Fitting an antibody to the CdiI immunity protein

The surface this antibody Fv covers has two parts: a largely polar loop near the target's N-terminus, and a neighboring hairpin rich in aromatic side chains. The target is the immunity protein CdiI from Burkholderia pseudomallei.

Target sequence: MNIDLQRRYDSSDDFFSLGGSVVMKLSADAAIAVCERAGQHGLVVARIEGGIWHFPGFEARLDCIWDGIDPPVDVGVAEQNNLAAAEFVRSESQEHDVFVVTAPEITGW

Starting design: VH: EVQLVQSGAEVKKPGSSVKVSCKASGGRYIDPYDSWVRQAPGQGLEWMGGIFLISGEANYAQKFQGRVTITADESTSTAYMELSSLRSEDTAVYYCARWYWDPESGYDGLVSWGQGTLVTVSS VL: NFMLTQPHSVSESPGKTVTISCTRSSGNIGSSFVYWYQQRPGSAPTTVIYRDDKRPSGVPDRFSGSIDSSSNSASLTISGLKTEDEADYYCQSSDNELESLVFGGGTKLTVL

The predicted pose of the binder on its target:
């Protein structure tokens, strides 16, 4: 696994291909796309932690935390949850420019 | 703490290129950003660029865009900086410096610096 | 990139206090952390302040860092000056939009 912990990623494709849950720092646009596409990848967004990017690193902010639902969950619940996660990032993107998304599998019955 | 060891001093003619290496050893696996910083005789520190070691994504200071190429070989924990079209004003000590979080001492920034590589450009 | 401007040199007597300024030319000093490095002749720099005002383990508590938003500057303060503090000092910050590191011009501290 070759995730750069000091880098802000601008693509949701990298999140899914590299397994970015918990560790990948994402731009706001990438994080929104991760949340919106998570269901297609069998994932539910359990937590978002946002902050301010200080190249080449990241300052986490306690005023930018969102807790979603924990798996196991059914697909419909995950889809609604993941849309709420995307709206959180969207609403926070004026004040915060880096996000870490925790997205476990919906799993699995 | 990570130790950085650079390749040896070089004497170059104007118009040529130089490639300096920076090998990391002795540290933990923190996914680092390796910077290159030069210092001309009697002058200050000048950031040239850097690279995220694992992704290979490089960033360059505007002054050096087009003349500097920074690469990395993750398998050997080695970064490289190549400066082309050398001029006498490129005579300097070239440092690699690694940006990372040191979990034991609890600080970040350019925590580890190489010993420096003197590059002399003379006709 | 923005610039970080430091005085070219400062001097003070042993036991006294010196403050080295680092003024950012555009954008807010608080947009990124400021780091301070000490460089003795013939040596690579070492960190004396990280993330604006914090000291790495082993750095004496007579070194302190601060941010002043009103003057758009950072400061390194060294109290109880010792002759061993004679060195060059650099501030450093980051330009997030250009994805670059920015060093101040450096300050030579002389202890007389």
């Amino acid at each position: 696994m070759n995730i750069d912990l000091q880098r802000r990623y601008d693509s949701s494709d990298d999140f899914f291909s590299l397994g970015g849950s918990v560790v990948m720092k994402l731009s706001a646009d990438a994080a929104i796309a991760v949340c919106e596409r998570a269901g297609q990848h069998g994932l539910v967004v359990a937590r978002i932690e946002g902050g301010i990017w200080h190249f080449p690193g990241f300052e986490a902010r306690l005023d930018c935390i969102w807790d979603g639902i924990d798996p196991p969950v059914d697909v419909g619940v995950a889809e609604q949850n993941n849309l709420a996660a995307a709206e959180f990032v969207r609403s926070e993107s004026q004040e915060h420019d880096v996000f870490v998304v925790t997205a476990p599998e919906i799993t699995g019955w | 703490e990570v130790q950085l060891v650079q390749s040896g001093a070089e004497v170059k003619k104007p118009g040529s290129s130089v490639k300096v290496s920076c090998k990391a050893s002795g540290g933990r696996y923190i996914d680092p950003y390796d910077s290159w910083v030069r210092q001309a005789p009697g002058q200050g520190l000048e950031w040239m660029g850097g690279i995220f070691l694992i992704s290979g994504e490089a960033n360059y200071a505007q002054k050096f865009q087009g003349r500097v190429t920074i690469t990395a070989d993750e398998s050997t924990s080695t970064a490289y900086m190549e400066l082309s079209s050398l001029r006498s004003e490129d005579t300097a000590v070239y440092y690699c410096a690694r940006w990372y979080w040191d979990p034991e001492s609890g600080y970040d920034g350019l925590v580890s610096w190489g010993q420096g590589t003197l590059v002399t450009v003379s006709s | 990139n923005f610039m970080l401007t430091q005085p070219h040199s400062v001097s003070e007597s042993p036991g006294k206090t010196v403050t080295i300024s680092c003024t950012r030319s555009s954008g807010n000093i608080g947009s990124s952390f400021v780091y301070w490095y000490q460089q003795r002749p013939g040596s690579a720099p070492t960190t004396v302040i990280y993330r604006d005002d914090k000291r790495p383990s082993g750095v004496p508590d007579r070194f302190s860092g601060s941010i002043d938003s009103s003057s758009n500057s950072a400061s390194l303060t060294i109290s109880g000056l010792k002759t061993e503090d004679e060195a060059d000092y650099y501030c450093q910050s980051s330009d997030n939009e250009l994805e670059s590191l920015v060093f101040g011009g450096g300050t030579k501290l002389t202890v007389l």

All structures and binding effects here are computed, not measured. Binder residues carry a VH or VL label and are numbered sequentially along each chain; unlabeled residues belong to the target.

Initially, VH lies against Asp4 through Arg7 and the hairpin's Phe55 and Pro56, while VL holds Trp53 through Phe55. Each variant is made from the best design so far, called the parent.

The first variant combines VH Glu57Arg and VH Pro103Tyr, and predicted affinity stays about the same. VH Arg57 trades a salt bridge with Arg7 for one with Asp4 and hydrogen bonds to the Gln6 backbone. The loop offers both charges, so the exchange may balance out. VH Tyr103 finds no lasting partner.

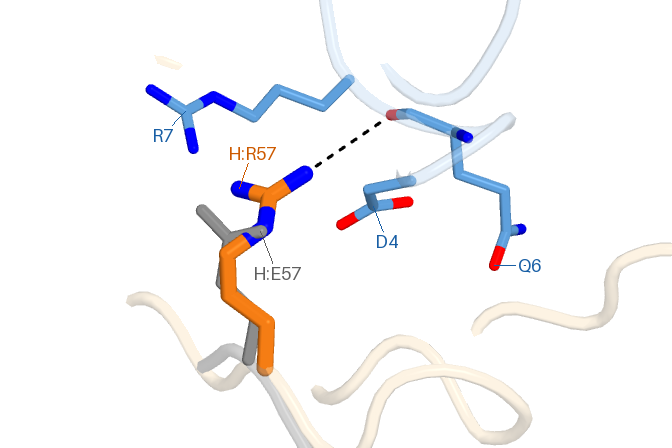
VH Glu57Arg near Asp4, Gln6 and Arg7, with the old binder overlaid on the new pose, the old side chain gray, the new orange and target residues blue. Only one of the repeated predictions is pictured each time, with dashes for its possible hydrogen bonds; some don't hold up in repeat predictions, and the text doesn't count them.

VH Glu57Thr leaves predicted binding essentially unchanged. Threonine gives up the packing and salt bridge with Arg7 but hydrogen bonds to it, which may compensate.

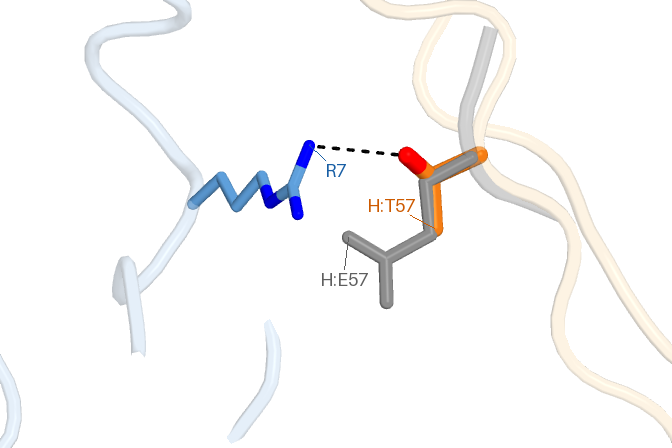
VH Glu57Thr beside the target's Arg7.

Together, VH Ile30Thr, VH Ile54Tyr and VL Leu101Ile are expected to make little difference. VH Thr30 loses a faint touch on Gln6, VH Tyr54 lacks the isoleucine's contact with Asn2, and VL Ile101 only grazes Phe55. A new hydrogen bond from VH Tyr29 to Asn2 may offset these losses.

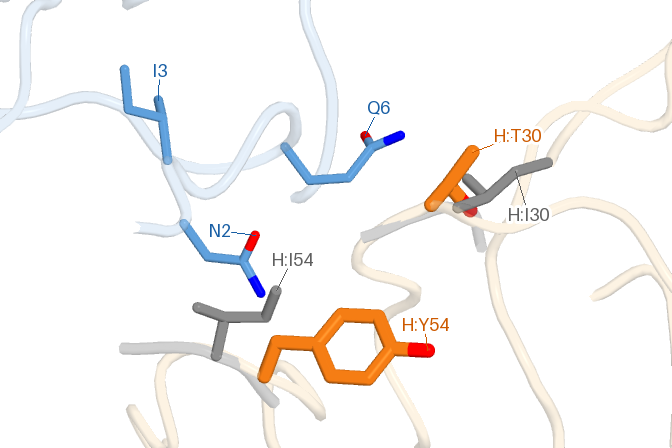
VH Ile54Tyr and VH Ile30Thr with Asn2, Ile3 and Gln6.

With VH Tyr33Met and VL Ser31Asn, predicted affinity holds level. Methionine covers Phe55 and Pro56 as tyrosine does, suggesting that a flexible hydrophobic chain can stand in for the ring. VL Asn31 loses the serine's backbone hydrogen bond to His54.

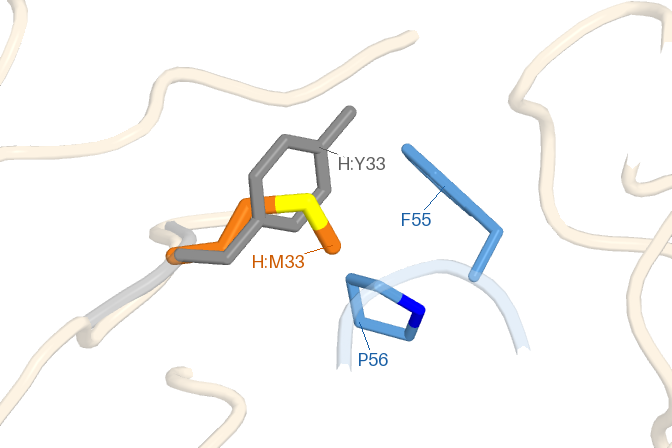
VH Tyr33Met against Phe55 and Pro56, with the old binder overlaid on the new pose.

VH Trp101Phe is predicted to bind far better, and becomes the parent. Where tryptophan only brushes Gln6, phenylalanine rests against it. Elsewhere, VH Ile54 reaches Ile3, and both it and VH Ser55 gain backbone hydrogen bonds to Asp4. The smaller ring plausibly lets the target's loop settle more closely against VH.

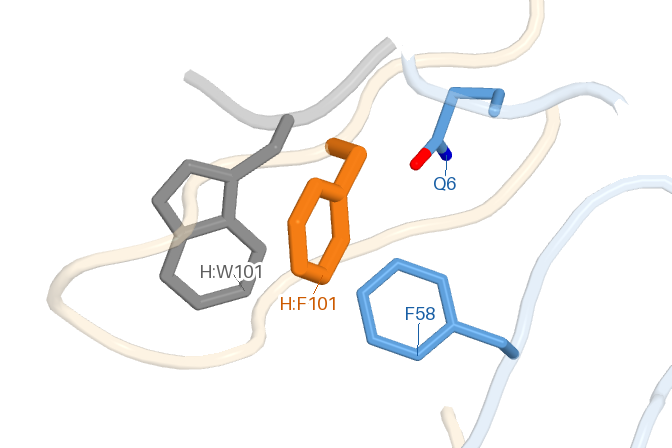
VH Trp101Phe with Gln6 and Phe58.

Combining VH Phe52Tyr, VH Trp99Phe and VH Pro103Tyr decreases predicted affinity. VH Tyr52 adds a hydrogen bond to the Pro56 backbone, VH Phe99 still meets Pro56, and VH Tyr103 has no stable contact. However, VH Ile54 loses its Ile3 contact and its bond to Asp4, and VH Ser55 its bond to Arg7. That looser grip may explain the decline, though no single change can be blamed.

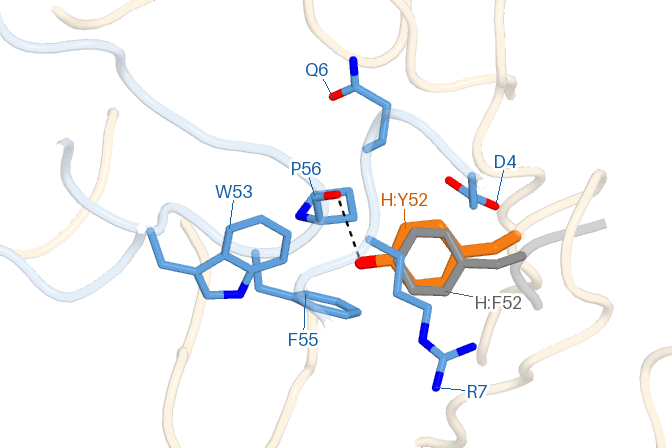
VH Phe52Tyr among Asp4, Gln6, Arg7, Phe55 and Pro56.

VH Ile54Ser is expected to hurt badly. Isoleucine lies along Asn2, Ile3 and Asp4, whereas serine only skims the loop and loses the backbone bond to Asp4. VH Phe52 also comes away from Asp4 and Arg7. In this parent, the larger side chain seems to help seat the loop.

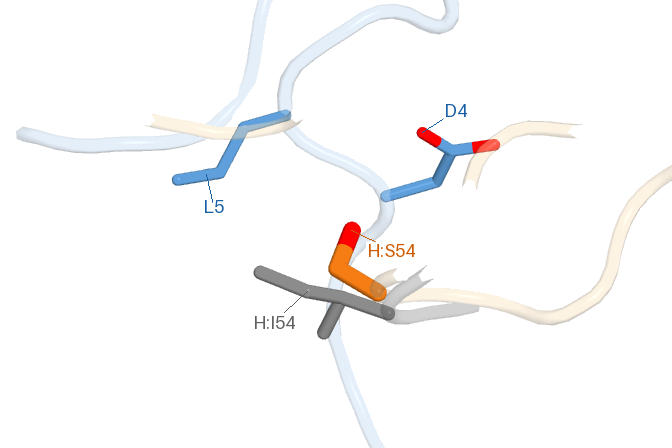
VH Ile54Ser near Asp4 and Leu5, with the old binder overlaid on the new pose.

The variant carrying VH Ser55Glu, VL Arg51Gly and VL Asn96Phe is predicted to bind far worse. In the parent, VH Ser55 hydrogen bonds to Asp4 and Arg7, VL Arg51 to the Phe58 backbone, and VL Asn96 to the backbone of Trp53 and Phe55. Replacing all these polar groups is plausibly costly, but the variant cannot be placed reliably on the target, so its contacts are unknown.

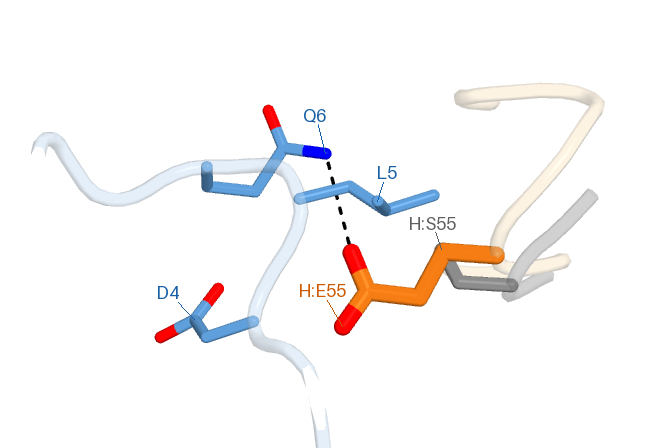
VH Ser55Glu with Asp4, Leu5 and Gln6, with the old binder overlaid on the new pose.

On its own, VH Trp99Phe sharply decreases predicted affinity. Tryptophan sits against Pro56, and a broad aromatic face generally suits a proline ring. No trustworthy binding geometry emerges with phenylalanine, so lost coverage is only a possible cause. This change may also have burdened the earlier combination containing it.

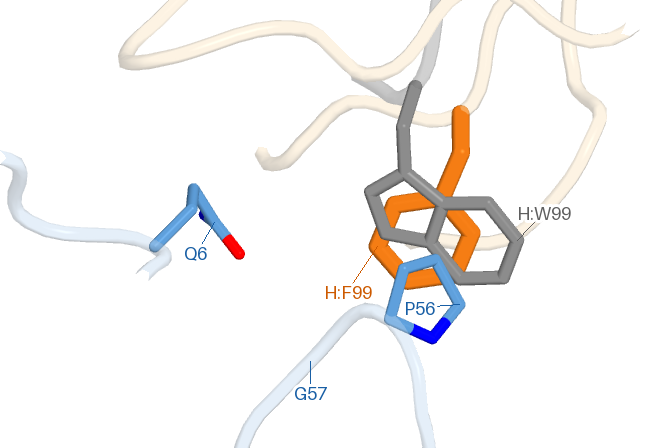
VH Trp99Phe with Gln6, Pro56 and Gly57.

Pairing VH Tyr33Leu with VH Ile54Lys brings a large drop in predicted affinity. Leucine keeps the contacts with Phe55 and Pro56, but lysine hardly reaches Asn2 and Asp4 and loses the backbone bond. No salt bridge forms despite the nearby acid, and VH Asp31 lets go of Leu5. The contacts point toward the lysine, although neither change is tested alone.

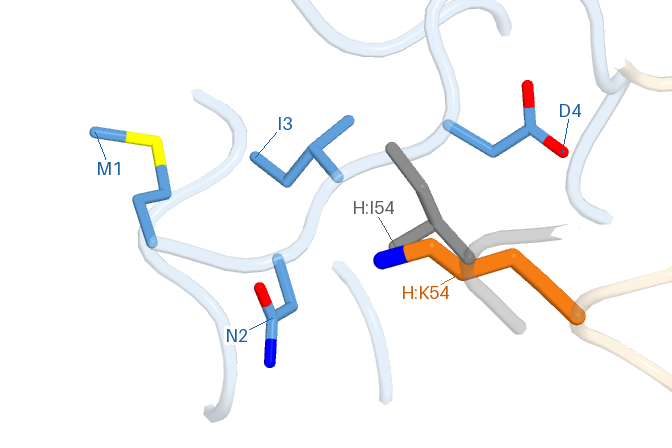
VH Ile54Lys beside Met1, Asn2, Ile3 and Asp4.

VH Ile54Tyr, VH Phe101His and VL Ser31Gln together are predicted to bind about as well as the parent. Tyrosine spreads over Met1, Asn2 and Asp4, keeping the backbone bond to Asp4 and adding a bond to the Met1 backbone. Histidine preserves the Gln6 contact, consistent with a compact ring fitting there. VL Gln31 gains a backbone bond to His54 while VL Phe33 loses its own.

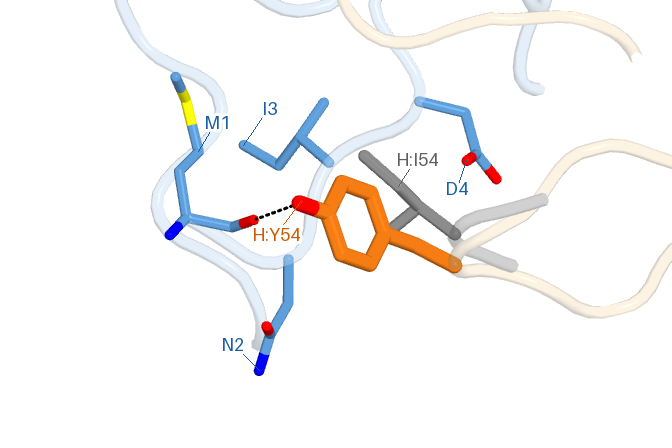
VH Ile54Tyr alongside Met1, Asn2, Ile3 and Asp4.

VH Phe52Gln with VH Leu53His is expected neither to help nor to hurt. Glutamine stays against Asp4 and Arg7 and gives up Pro56, perhaps compensating through a hydrogen bond to the Gln6 backbone. Histidine loses only the leucine's marginal contact with Asp4.

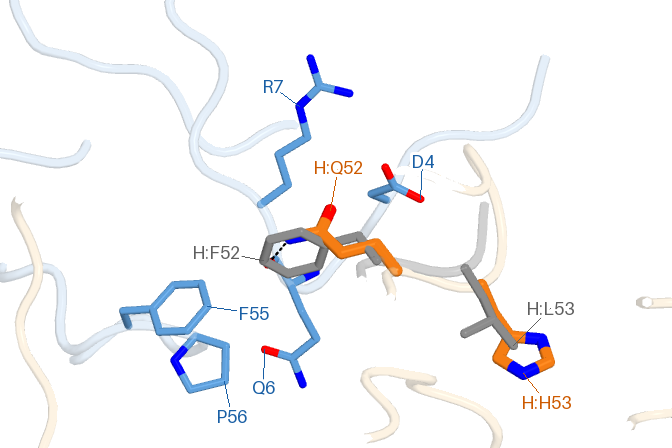
VH Phe52Gln and VH Leu53His with Asp4, Gln6, Arg7, Phe55 and Pro56.

When VH Phe52Tyr and VH Ile54Ser arrive together, predicted affinity increases, and both pass into the new parent. Tyrosine keeps the ring's contacts with Asp4, Gln6, Arg7 and Pro56 and adds a hydrogen bond to the Pro56 backbone. Serine now sits against Asp4 with the backbone bond intact. This variant differs from VH Ile54Ser alone only by the tyrosine hydroxyl, which may anchor the region well enough for a small neighbor to fit.

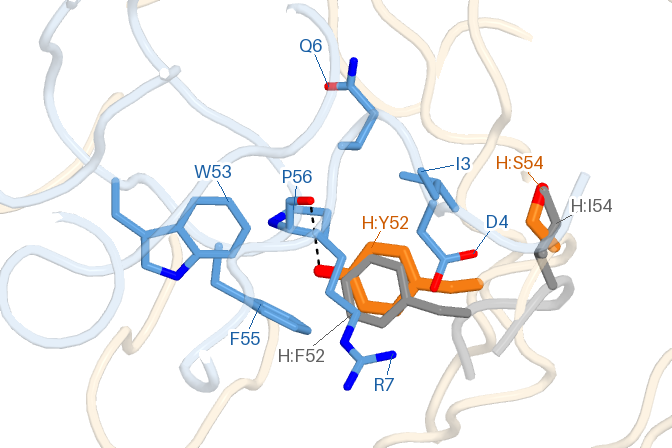
VH Phe52Tyr and VH Ile54Ser among Asp4, Gln6, Arg7, Phe55 and Pro56.

A variant with VH Glu57Arg, VH Pro103Tyr and VL Asp53Asn is predicted to bind much worse. Arginine again leaves Arg7 for Asp4 and the Gln6 backbone, while VH Tyr52 loses its packing with Asp4 and Arg7. The other changed residues make no persistent contact. Since both VH changes are tolerated together in the starting design, either the altered parent or the VL change could be responsible.

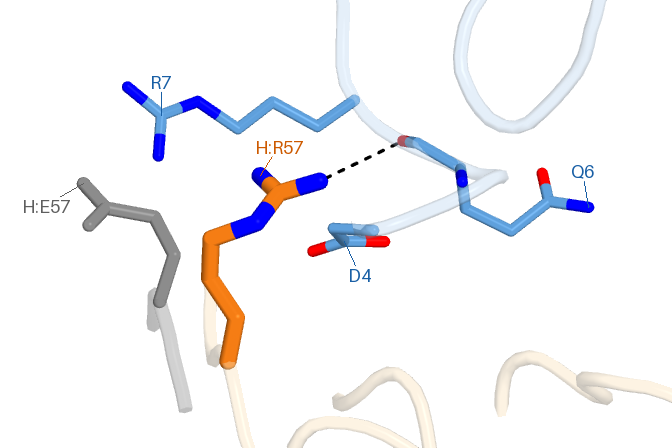
VH Glu57Arg with Asp4, Gln6 and Arg7.

VH Asp102Tyr, VH Pro103Tyr and VL Ser100Ala are expected to help slightly, and all three carry forward. Unlike the proline, VH Tyr103 here reaches Phe58 and hydrogen bonds to the Ala60 backbone. VH Tyr102 has no settled contact, and VL Ala100 grazes Phe55 as serine does. VH Glu57 also regains its salt bridge with Arg7, and VH Phe101 meets Pro56. Wider coverage of the hairpin may explain the gain, but the credit belongs to the combination.

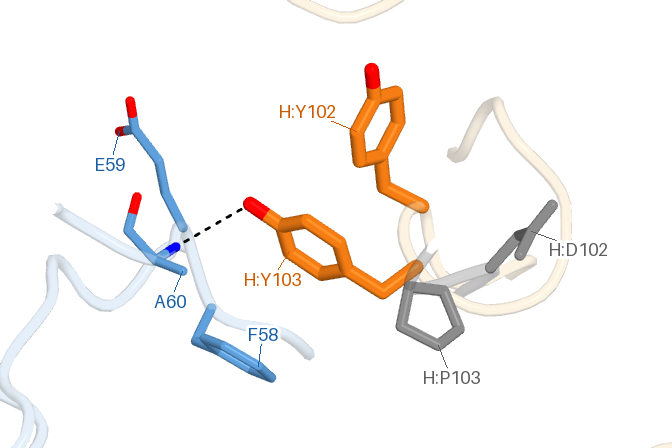
VH Pro103Tyr and VH Asp102Tyr with Phe58, Glu59 and Ala60.

With VH Glu57Asp, predicted affinity decreases. Aspartate still touches Arg7 but forms no salt bridge, probably because it is shorter, and it lacks the substitute hydrogen bond seen with threonine. Farther away, VH Tyr103 loses hold of Phe58 and Ala60.

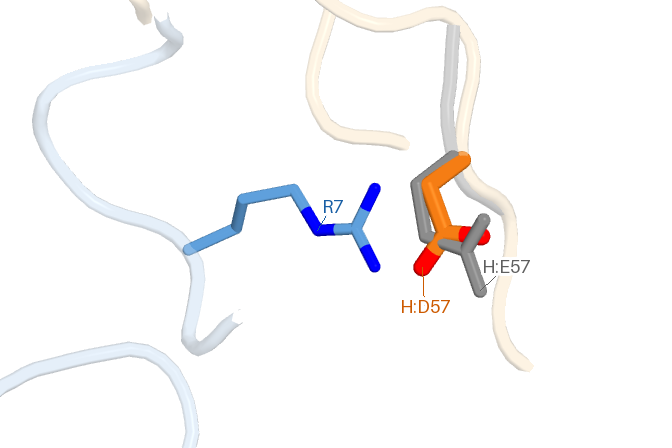
VH Glu57Asp next to Arg7.

Introducing VH Ile30Ser and VH Tyr100Pro has little effect on predicted binding. Serine drops faint contacts with Leu5 and Gln6, and proline picks up a faint one with Gln6. VH Phe101 exchanges Pro56 and Gly57 for Leu5, so the interface appears to rearrange without net benefit.

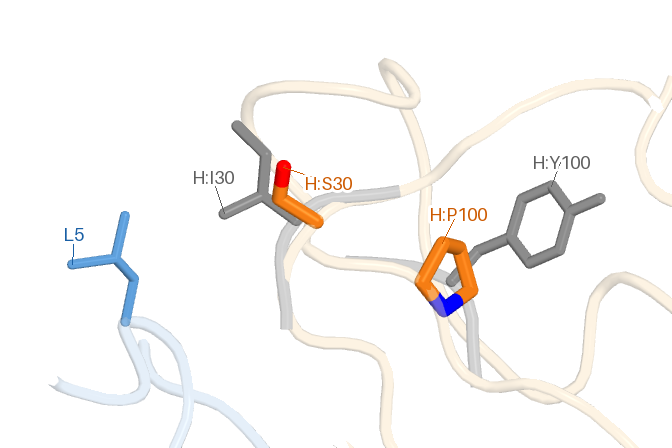
VH Ile30Ser and VH Tyr100Pro with Leu5.

The combination of VH Ile30Arg, VH Tyr102Asp and VL Glu99Asp is expected to hurt. Both VH positions remain marginal or out of contact, while VL Asp99 keeps the Arg8 salt bridge and Phe55 contact and adds a hydrogen bond to Trp53. These local contacts do not explain the decline. It may be indirect, since VH Asp31 loses its bond to the Leu5 backbone and VH Ser55 its packing and backbone bond with Asp4.

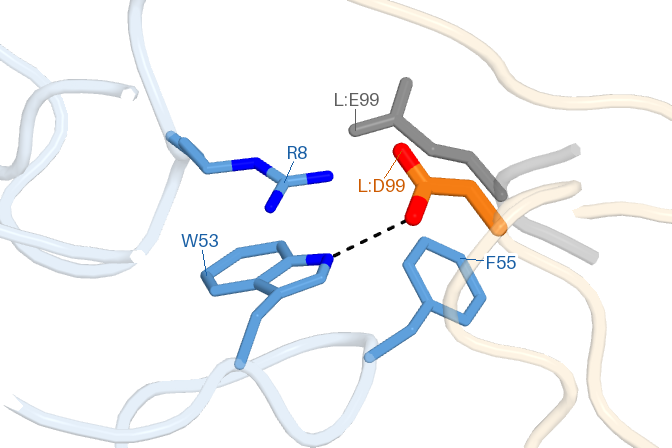
VL Glu99Asp with Arg8, Trp53 and Phe55.

The best design overall carries VH Phe52Tyr, VH Ile54Ser, VH Trp101Phe, VH Asp102Tyr, VH Pro103Tyr and VL Ser100Ala. It is predicted to bind far better than the start, with moderate confidence in the modelled interface.

Final design: VH: EVQLVQSGAEVKKPGSSVKVSCKASGGRYIDPYDSWVRQAPGQGLEWMGGIYLSSGEANYAQKFQGRVTITADESTSTAYMELSSLRSEDTAVYYCARWYFYYESGYDGLVSWGQGTLVTVSS VL: NFMLTQPHSVSESPGKTVTISCTRSSGNIGSSFVYWYQQRPGSAPTTVIYRDDKRPSGVPDRFSGSIDSSSNSASLTISGLKTEDEADYYCQSSDNELEALVFGGGTKLTVL

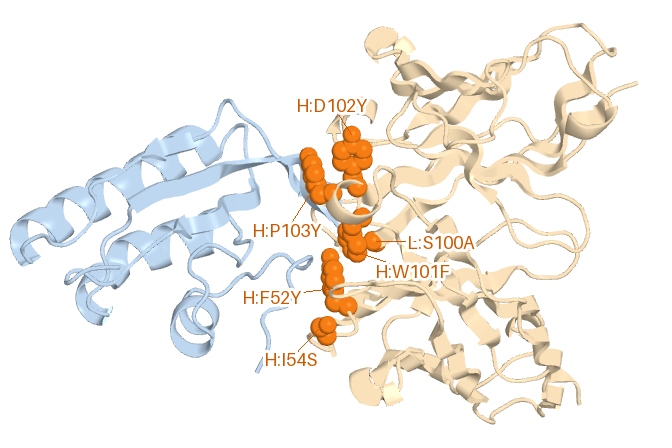
The whole final complex, with the target pale blue, the binder pale orange and side chains that differ from the start as orange spheres.

The predictions favor a binder that surrounds the hairpin while keeping the N-terminal loop seated. At the hairpin, that means the large ring of VH Trp99 on Pro56, hydrophobic cover for Phe55 from VH Tyr33 and VL Leu101, and hydrogen bonds to the target backbone from VL Ser94 and VL Asn96. VH Tyr103 can extend the interface to Phe58, though only in some settings.

Along the loop, they favor a compact ring at VH 101 against Gln6, the clearest single gain, and VH Tyr52 spanning loop and hairpin alongside VH Ser54. VH 57 suits a side chain that can bond to Arg7, such as glutamate. The changes to avoid are phenylalanine at VH 99, aspartate at VH 57, and serine at VH 54 without tyrosine at VH 52. Combinations that put new charges near Asp4 are predicted to be neutral at best and often far worse.